Tuning a helical minibinder against a MarR family regulator

The surface covered by this binder consisted of a helical face and a neighbouring set of strands on a MarR family EPS-associated transcriptional regulator from Burkholderiales. It offered a mixture of aromatic rings, aliphatic side chains, charged groups and exposed backbone.

Target sequence: MNPAGNLDAAVSHADDASALDALRLLQERPELSQRELSRQLGLSLGKTHYLLHALLDKGLLKVKNFRQADNKMAYAYLLTPKGIRAKVALTRSFLARKEAEFEQLQATIARLRQEVQHDHTPHTGPDH

Starting binder, 74 residues: NKELEKLADRHTELYLELVELLEAGDDGPAARKVQQKMSNILEEAKEATGGDEEAFDRFLDMIGEGIEEAAEEQ

Folding the sequences together gives this model.
């Protein structure tokens, strides 16, 4: 494992994707409720809540109150400067993983194409 | 299981407290303290499940139910 890149091979791809999606959604619409985020992320409300707390604890988000036109108070989840930097880092990490997966898929397809060209008889694989 | 239910109940009480603070316009030190207490409960529950993802998912479902119940009362 690479300690300097804790987002590297040891991190679950689903956790990274959900964190990136949440940061992207909140950067565009910081006023989204937890329920709306849950629907947009495709996560349960409890999982969404857990994700938001993780981002708050890491200092990637902060809660800020504001007054709406009807004089009611509301709140938003704002990206901090650290949160913006984390969004960029997660985007780069996610892209790198997707590019590696694409290269692996291309190699697999190339091998399968060669096997189809050279294998005209079904092989049931008798053991010797 | 009974320990996870107690943690979920405690978390829901804190969530109600946080919502009340935020609706009153308080996003300062008091709200941050409540958020930290909620985060501590989430971490304690995760440790109590010992890496059992299904048990932790069930705990998070209890959290979600508590949040939904709180929203219905308001």
């Amino acid at each position: 494992m690479n300690p300097a890149g804790n987002l590297d091979a040891a991190v679950s791809h689903a956790d990274d994707a959900s964190a990136l999606d949440a940061l992207r959604l909140l950067q565009e619409r910081p006023e989204l409720s937890q329920r709306e985020l849950s629907r947009q992320l495709g996560l349960s409300l409890g999982k969404t809540h857990y994700l938001l707390h993780a981002l708050l604890d890491k200092g990637l988000l902060k809660v800020k109150n504001f007054r709406q036109a009807d004089n009611k108070m509301a709140y938003a989840y704002l990206l901090t400067p650290k949160g913006i930097r984390a969004k960029v880092a997660l985007t780069r990490s996610f892209l790198a993983r997707k590019e590696a997966e694409f290269e692996q898929l291309q190699a697999t397809i190339a091998r399968l194409r060669q096997e189809v060209q050279h294998d005209h008889t079904p092989h049931t694989g008798p053991d010797h | 299981n009974k320990e996870l239910e107690k943690l979920a109940d405690r978390h829901t009480e804190l969530y109600l407290e946080l919502v009340e603070l935020l609706e009153a316009g308080d996003d300062g030190p008091a709200a941050r303290k409540v958020q930290q207490k909620m985060s501590n409960i989430l971490e304690e529950a995760k440790e109590a499940t010992g890496g059992d993802e299904e048990a932790f998912d069930r705990f998070l479902d209890m959290i979600g139910e508590g949040i939904e119940e709180a929203a219905e009362e308001q």

Every structure and every gain, loss or neutral effect described here was computed rather than measured.

In the starting model, the binder's first helix lay against target His49 and Tyr75, and the following loop reached target Lys64 and Asn65. The second helix met target Tyr50, His53 and Asp57, while the third covered the target from Leu45 to Tyr50 and reached its Arg35. Each step made one or two substitutions in the running best, initially the starting binder, and was judged against it.

The likely effect of the first step, L60A with E68D, was much weaker predicted binding. In the binder's third helix, Leu60 had rested against target Gly46, Lys47 and Tyr50, while Glu68 had formed a salt bridge with target Arg35 and touched target Leu45. The variant could not be placed reliably on the target. Both substitutions shortened a side chain, so lost packing, lost reach or both may have been responsible.

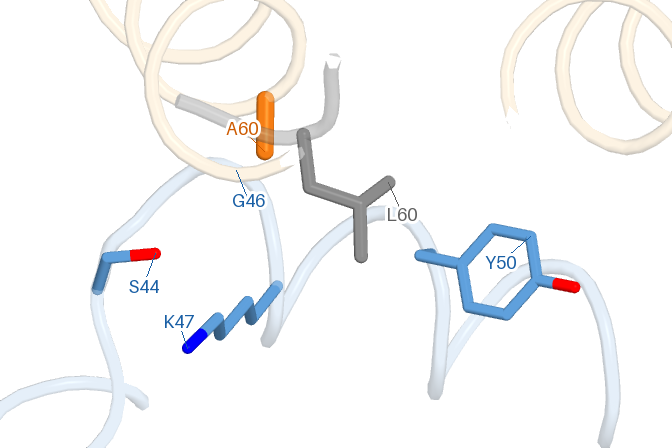
Binder L60A beside target Gly46, Lys47 and Tyr50, with the old side chain gray, the new one orange and target residues blue. Each close-up shows one of several predicted models, with close polar atoms joined by dashes; only those that persist from model to model count as bonds in the text.

With L42Y and L60A, the binder was predicted to grip the target far worse. Leu42, in its second helix, had fitted against target Tyr50 and His53, so this step altered two leucines that touched the same tyrosine. No dependable binding arrangement emerged. A bulky ring might have crowded one site while alanine left a gap at the other, but their effects could not be separated.

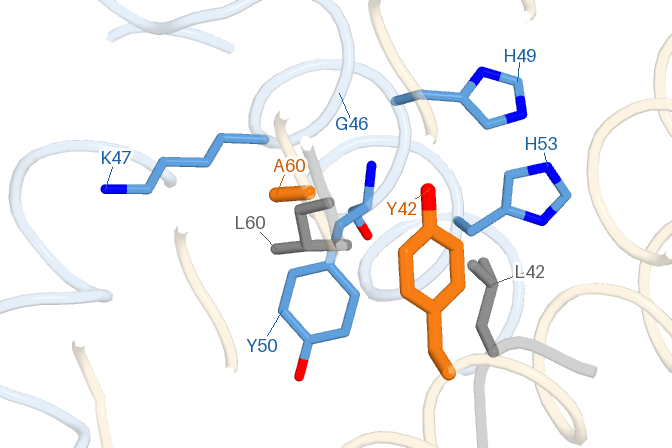
Binder L42Y and L60A with target Gly46, Lys47, Tyr50 and His53.

Due to D27A, the modelled interaction was severely undermined. Asp27, in the binder's loop, had lain against target Lys64 and Asn65 and made a hydrogen bond to the backbone of the latter. Alanine has no side-chain oxygen to accept such a bond, which may explain why this substitution alone left the binder's position uncertain.

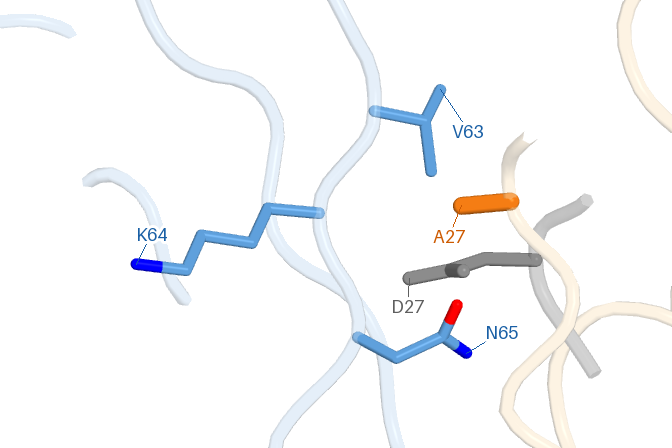
Binder D27A next to target Val63, Lys64 and Asn65.

The variant carrying L60V and E68K was expected to lose much of its affinity for the target. Valine kept binder position 60 hydrophobic, but it is shorter than leucine and less comfortable in a helix. Lysine put a positive charge where binder Glu68 had paired with the positive Arg35 of the target. Either could have mattered, and there was no trustworthy complex in which to inspect them.

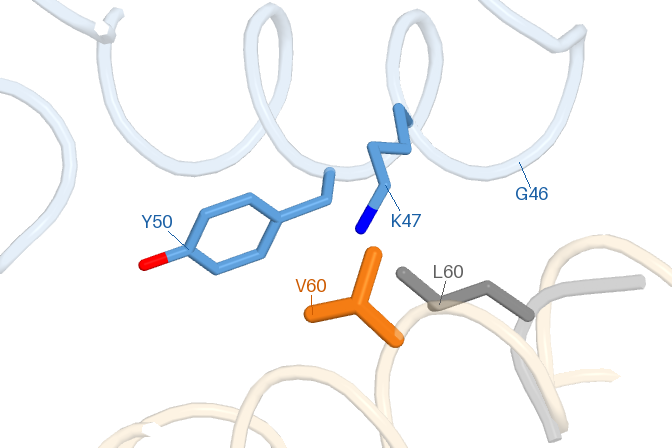
Binder L60V with target Gly46, Lys47 and Tyr50.

Basically, K46Y pushed predicted binding sharply downward. Lys46, in the binder's second helix, had donated a hydrogen bond to target Tyr50. A rigid aromatic ring cannot follow the path of a flexible lysine, so the tyrosine may have lost that bond or crowded its neighbours. The model gave no clear placement to decide between these explanations.

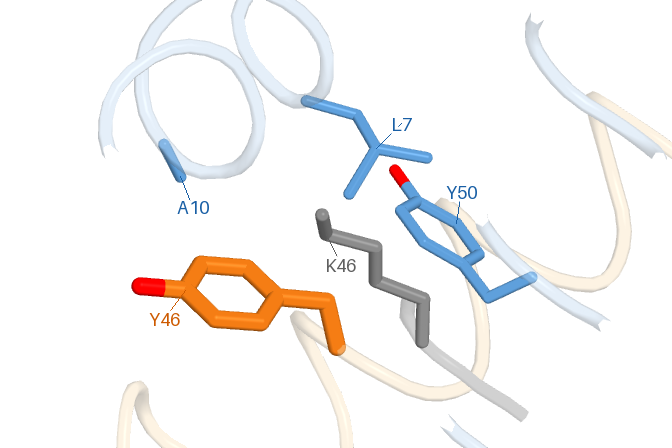
Binder K46Y with target Leu7, Ala10 and Tyr50.

The predicted effect of S39E with G64A was that binding became far weaker. Ser39, in the binder's second helix, had hydrogen-bonded to target His53 and Asp57, and Gly64, in its third, had only grazed target Leu45 and Gly46. The variant found no convincing fit. Repulsion between the new glutamate and target Asp57 was a plausible cause, although the added methyl group of alanine could also have interfered.

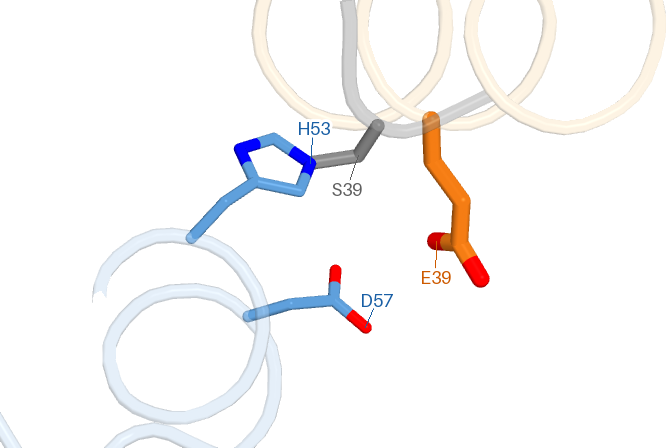
Binder S39E beside target His53 and Asp57.

With A71E, the binder was predicted to grip the target better. Ala71, near the end of its third helix, had scarcely reached target Arg35, whereas the longer, negatively charged glutamate formed a salt bridge with it. Binder Asp27 also gained a salt bridge with target Lys64. The benefit probably came from adding a charge pair at a position that had contributed little. This variant became the running best.

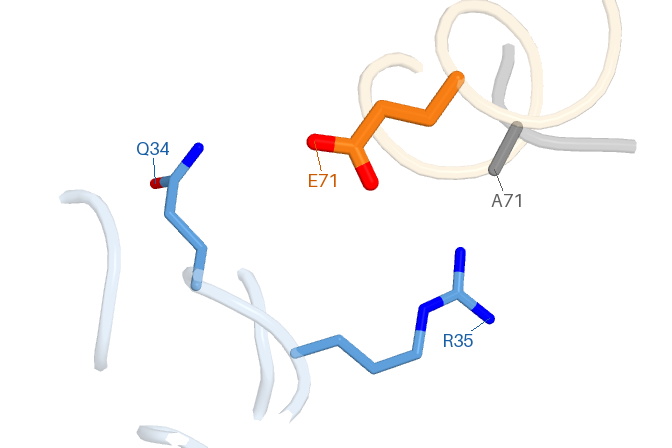
Binder A71E with target Gln34 and Arg35.

Due to V19Q and L22T, both in the binder's first helix, the computed interaction was reinforced. Val19 had only brushed target Tyr75, and the glutamine made no lasting contact. Leu22 had leaned on target Val63, Asn65 and Tyr75, with a backbone hydrogen bond to that asparagine, while the smaller threonine settled against target Met73 and Ala74. The salt bridge from binder Asp27 to target Lys64 disappeared. These contacts did not clearly explain the gain, and neither substitution was tested alone. Both were carried forward.

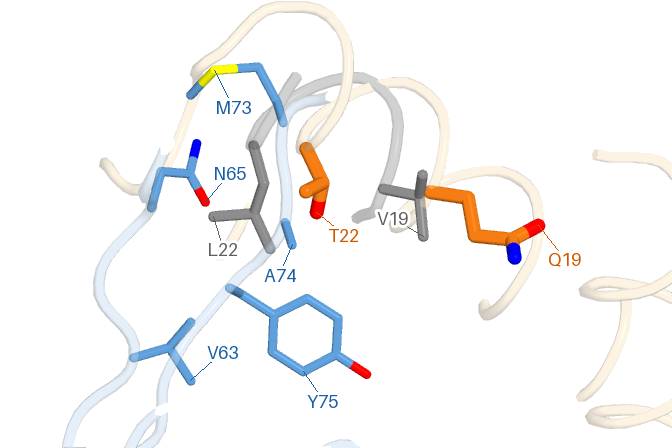
Binder L22T and V19Q with target Val63, Asn65, Met73, Ala74 and Tyr75.

The Y15L and L60S variant was expected to suffer a large loss of affinity. Tyr15, in the binder's first helix, had lain against target His49, but leucine there held no steady contact. Serine at binder position 60 kept target Gly46 and lost target Lys47 and Tyr50. The binder shifted, bringing its Lys46 against target Tyr50 and breaking the bond from its Asp27 to the backbone of target Asn65. The smaller side chains apparently could not support the earlier orientation.

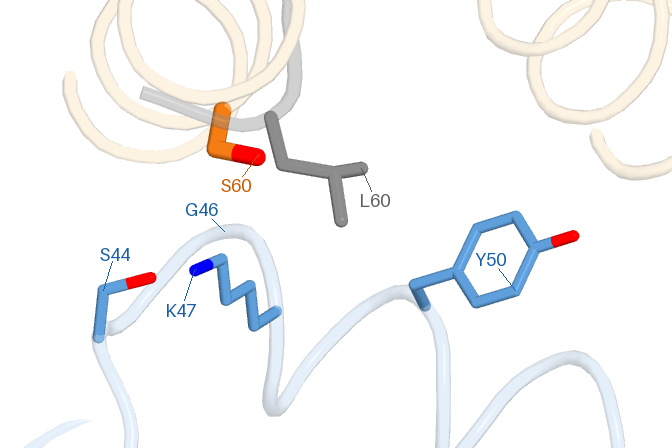
Binder L60S with target Ser44, Gly46, Lys47 and Tyr50.

In short, H11L drove modelled binding far downward. His11, in the binder's first helix, had both pressed against target His49 and hydrogen-bonded to it. Leucine offers similar bulk with no polar atoms in its side chain, and the variant had no well-defined bound position. This suggested that the site needed the hydrogen bond, the flat ring or both.

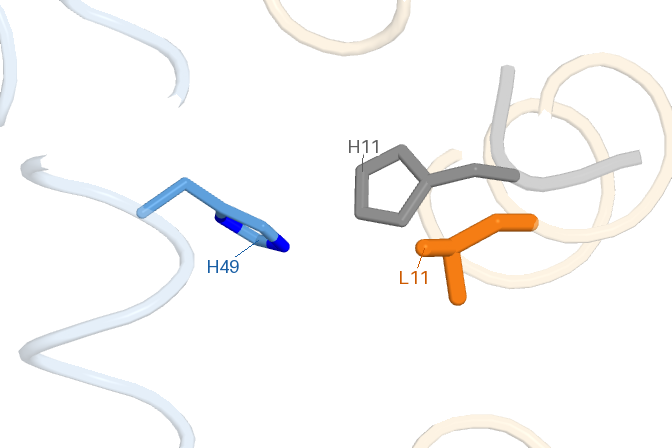
Binder H11L beside target His49.

The likely effect of Q35I with S39Y, both in the binder's second helix, was stronger predicted binding. Gln35 had made only glancing contact with target His53 and Val63, while isoleucine nestled against both and against target Leu56. Tyrosine gave up the serine's hydrogen bonds but spread across target Tyr50, His53, Ala54 and Asp57. The binder's loop also gained backbone hydrogen bonds, from Asp26 to target Asn65 and Tyr75 and from Asp27 to target Asn65. Broader burial of nonpolar surface probably outweighed the lost polar contacts, though the credit belonged to the pair. Both joined the running best.

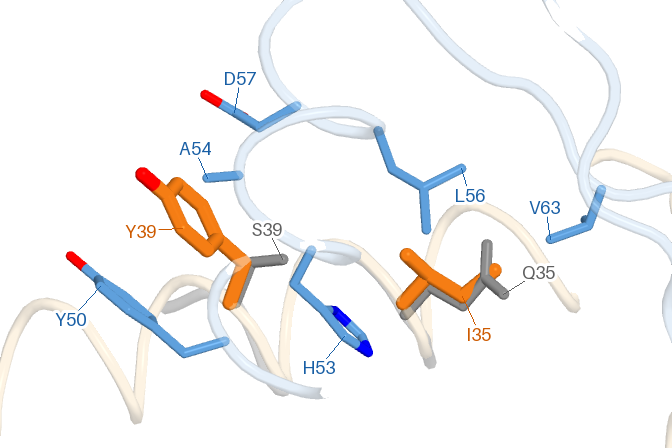
Binder S39Y and Q35I with target Tyr50, His53, Ala54, Leu56, Asp57 and Val63.

With H11Y and I63S, the binder's predicted grip was much worse. Binder His11 and Ile63 had touched target His49 from the first and third helices, respectively. Tyrosine is larger than histidine and carries its polar group farther out, while serine lacks the nonpolar bulk of isoleucine. Either could have spoiled the fit around that target histidine, and the resulting complex was too uncertain to interpret.

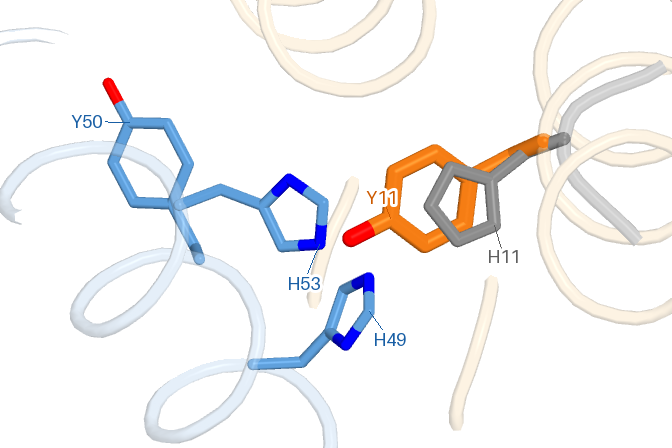
Binder H11Y, laid onto the earlier design's pose, with target His49, Tyr50 and His53.

Due to I63T alone, the modelled interaction was badly undermined, and the binder again lacked a reliable placement. Threonine is branched like isoleucine, but smaller and polar. The result implied that the hydrophobic contact between binder Ile63 and target His49 mattered even with binder His11 intact.

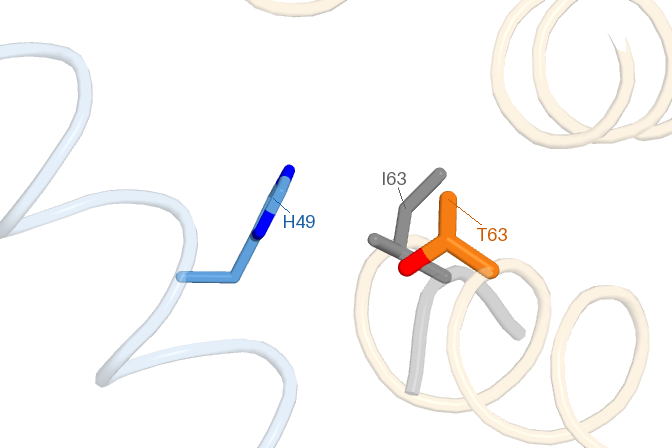
Binder I63T, superimposed on the earlier design's pose, beside target His49.

The D61M and E71Y variant was predicted to lose a great deal of affinity. In the binder's third helix, Asp61 had skimmed target Ser44, and methionine only skimmed that residue and target Gly46. Tyrosine at binder position 71 exchanged the salt bridge with target Arg35 for contact with target Ala74 and Tyr75. Binder Asp26 and Asp27 also lost their backbone hydrogen bonds to target Asn65. The new aromatic contact seemingly did not repay these polar losses, although methionine may have shared the blame.

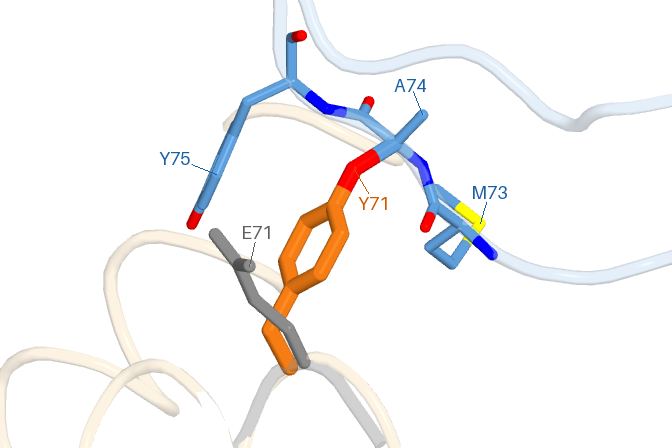
Binder E71Y with target Met73, Ala74 and Tyr75, the old binder laid onto the new pose.

Together, D27Q and E43Q pushed computed binding downward. In the running best, binder Asp27 once more had its salt bridge to target Lys64, along with hydrogen bonds to target Asn65. Neutral glutamine merely rested against that asparagine. At position 43 in the binder's second helix, glutamine preserved the glutamate's hydrogen bond to target Tyr50, so the loop substitution seemed the likelier cause.

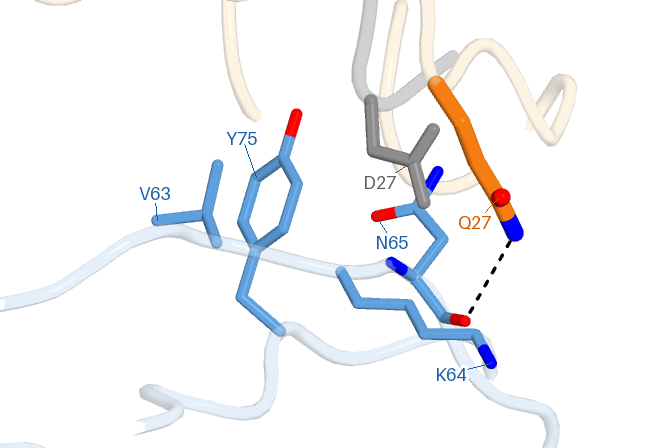
Binder D27Q with target Val63, Lys64, Asn65 and Tyr75.

The expected effect of T22L, which restored the original residue, was that binding became neither stronger nor weaker. Both side chains lay against target Met73, Ala74 and Tyr75, although leucine lacked the threonine's hydrogen bonds. Binder Gly25 gained a backbone bond to target Asn65 as binder Asp26 and Asp27 lost theirs. The exchange appeared roughly even, which cautioned against crediting threonine alone for the earlier gain. The running best kept Thr22.

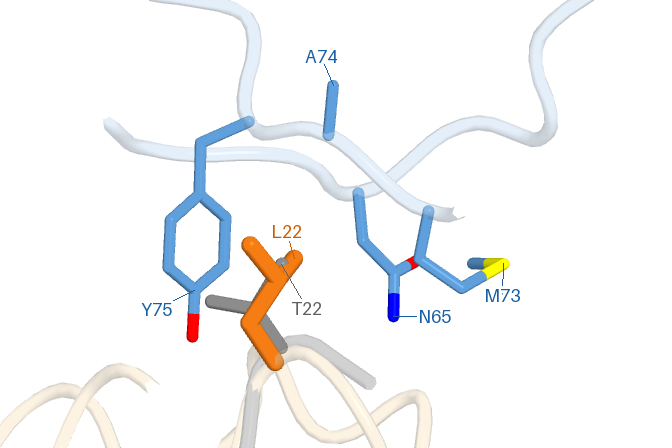
Binder T22L with target Asn65, Met73, Ala74 and Tyr75.

With L42Q and K46E, the binder was expected to hold the target far less well, and no credible bound arrangement was found. Binder Leu42 had still been seated against target Tyr50 and His53, whereas binder Lys46 by then hardly touched that tyrosine. Putting a polar amide in the leucine's place may have been costly, but the charge reversal could not be ruled out.

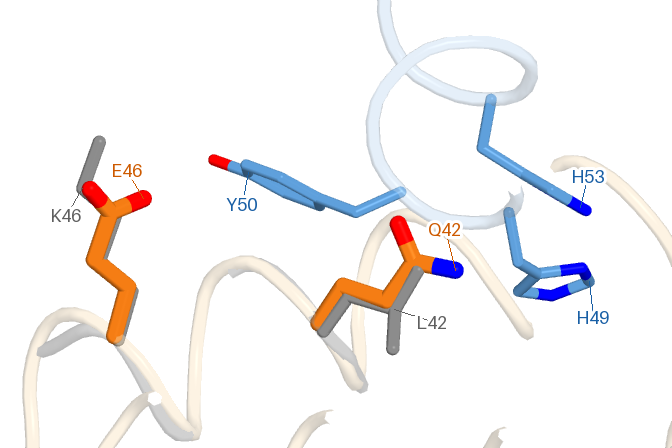
Binder L42Q and K46E, laid onto the earlier design's pose, with target His49, Tyr50 and His53.

Due to H11Y and Y15F, the predicted interaction was greatly weakened, leaving the binder's placement unresolved. Both original binder residues had contacted target His49. Phenylalanine removed only a hydroxyl group, while tyrosine at position 11 changed both size and hydrogen-bond geometry. The latter was the more probable culprit, since every variant lacking binder His11 had fared poorly, but this step did not isolate it.

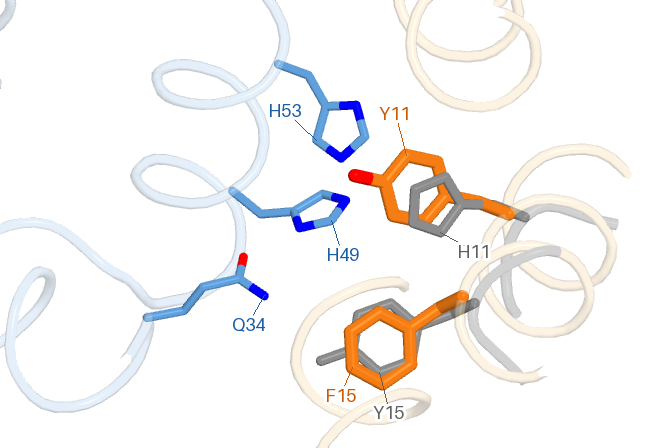
Binder Y15F and H11Y, superimposed on the earlier design's pose, with target Gln34, His49 and His53.

The D27E and E68Q variant was expected to lose affinity for the target. Glutamate at binder position 27 still touched target Lys64 and Asn65 and bonded to the latter's backbone. However, the salt bridge to that lysine vanished, as did the bonds from the binder's own backbone at positions 26 and 27 to target Asn65. Binder Gln68, lacking a charge, only grazed target Arg35 and Leu45. Two conservative substitutions thus removed two salt bridges, suggesting that length as well as charge could matter.

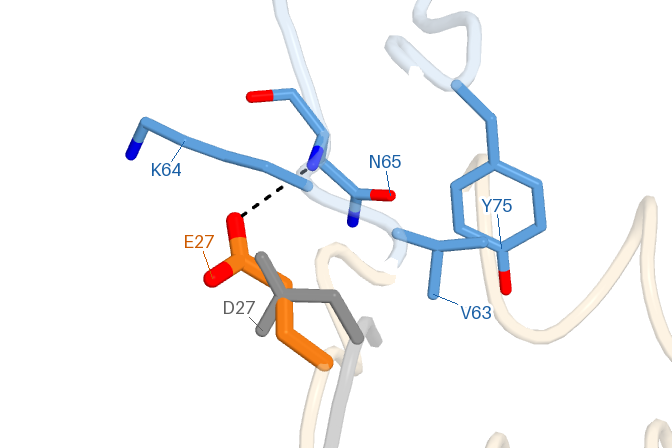
Binder D27E with target Val63, Lys64, Asn65 and Tyr75.

The best design overall carried V19Q, L22T, Q35I, S39Y and A71E. It was predicted to bind far better than the starting binder, and its interface was modelled with confidence.

Final binder: NKELEKLADRHTELYLELQELTEAGDDGPAARKVIQKMYNILEEAKEATGGDEEAFDRFLDMIGEGIEEAEEEQ

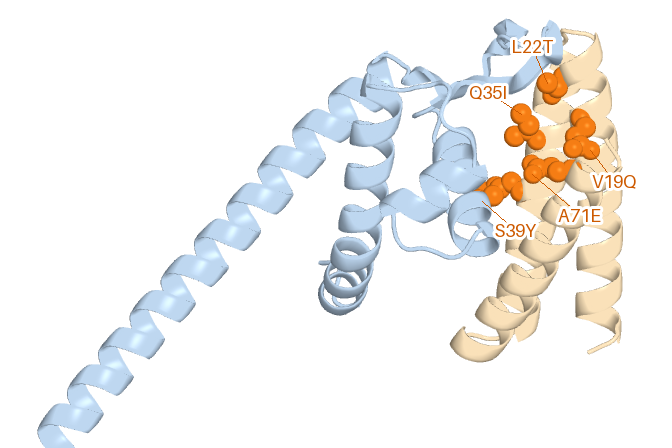
The whole final complex, with the target pale blue, the binder pale orange and the side chains that differ from the start as orange spheres.

The predictions favored a binder that closely surrounded target His49, Tyr50 and His53. On the binder, this meant histidine at position 11 and hydrophobic isoleucine at 63, each supported by a single substitution, together with Tyr15, Leu42 and Leu60, for which the evidence came from pairs. Isoleucine at binder position 35 and tyrosine at 39 jointly extended this packing toward target Ala54, Leu56 and Val63.

Around that core, the predictions favored a short acidic side chain at binder position 27 for target Lys64 and Asn65, and glutamates at binder positions 68 and 71 for target Arg35. Binder position 22 accepted either threonine or leucine. The changes to avoid in the binder, by the same predictions, were shrinking the core side chains or making the aliphatic ones polar, replacing His11, putting tyrosine in place of Lys46, and removing or reversing the negative charges that faced target Arg35 and Lys64.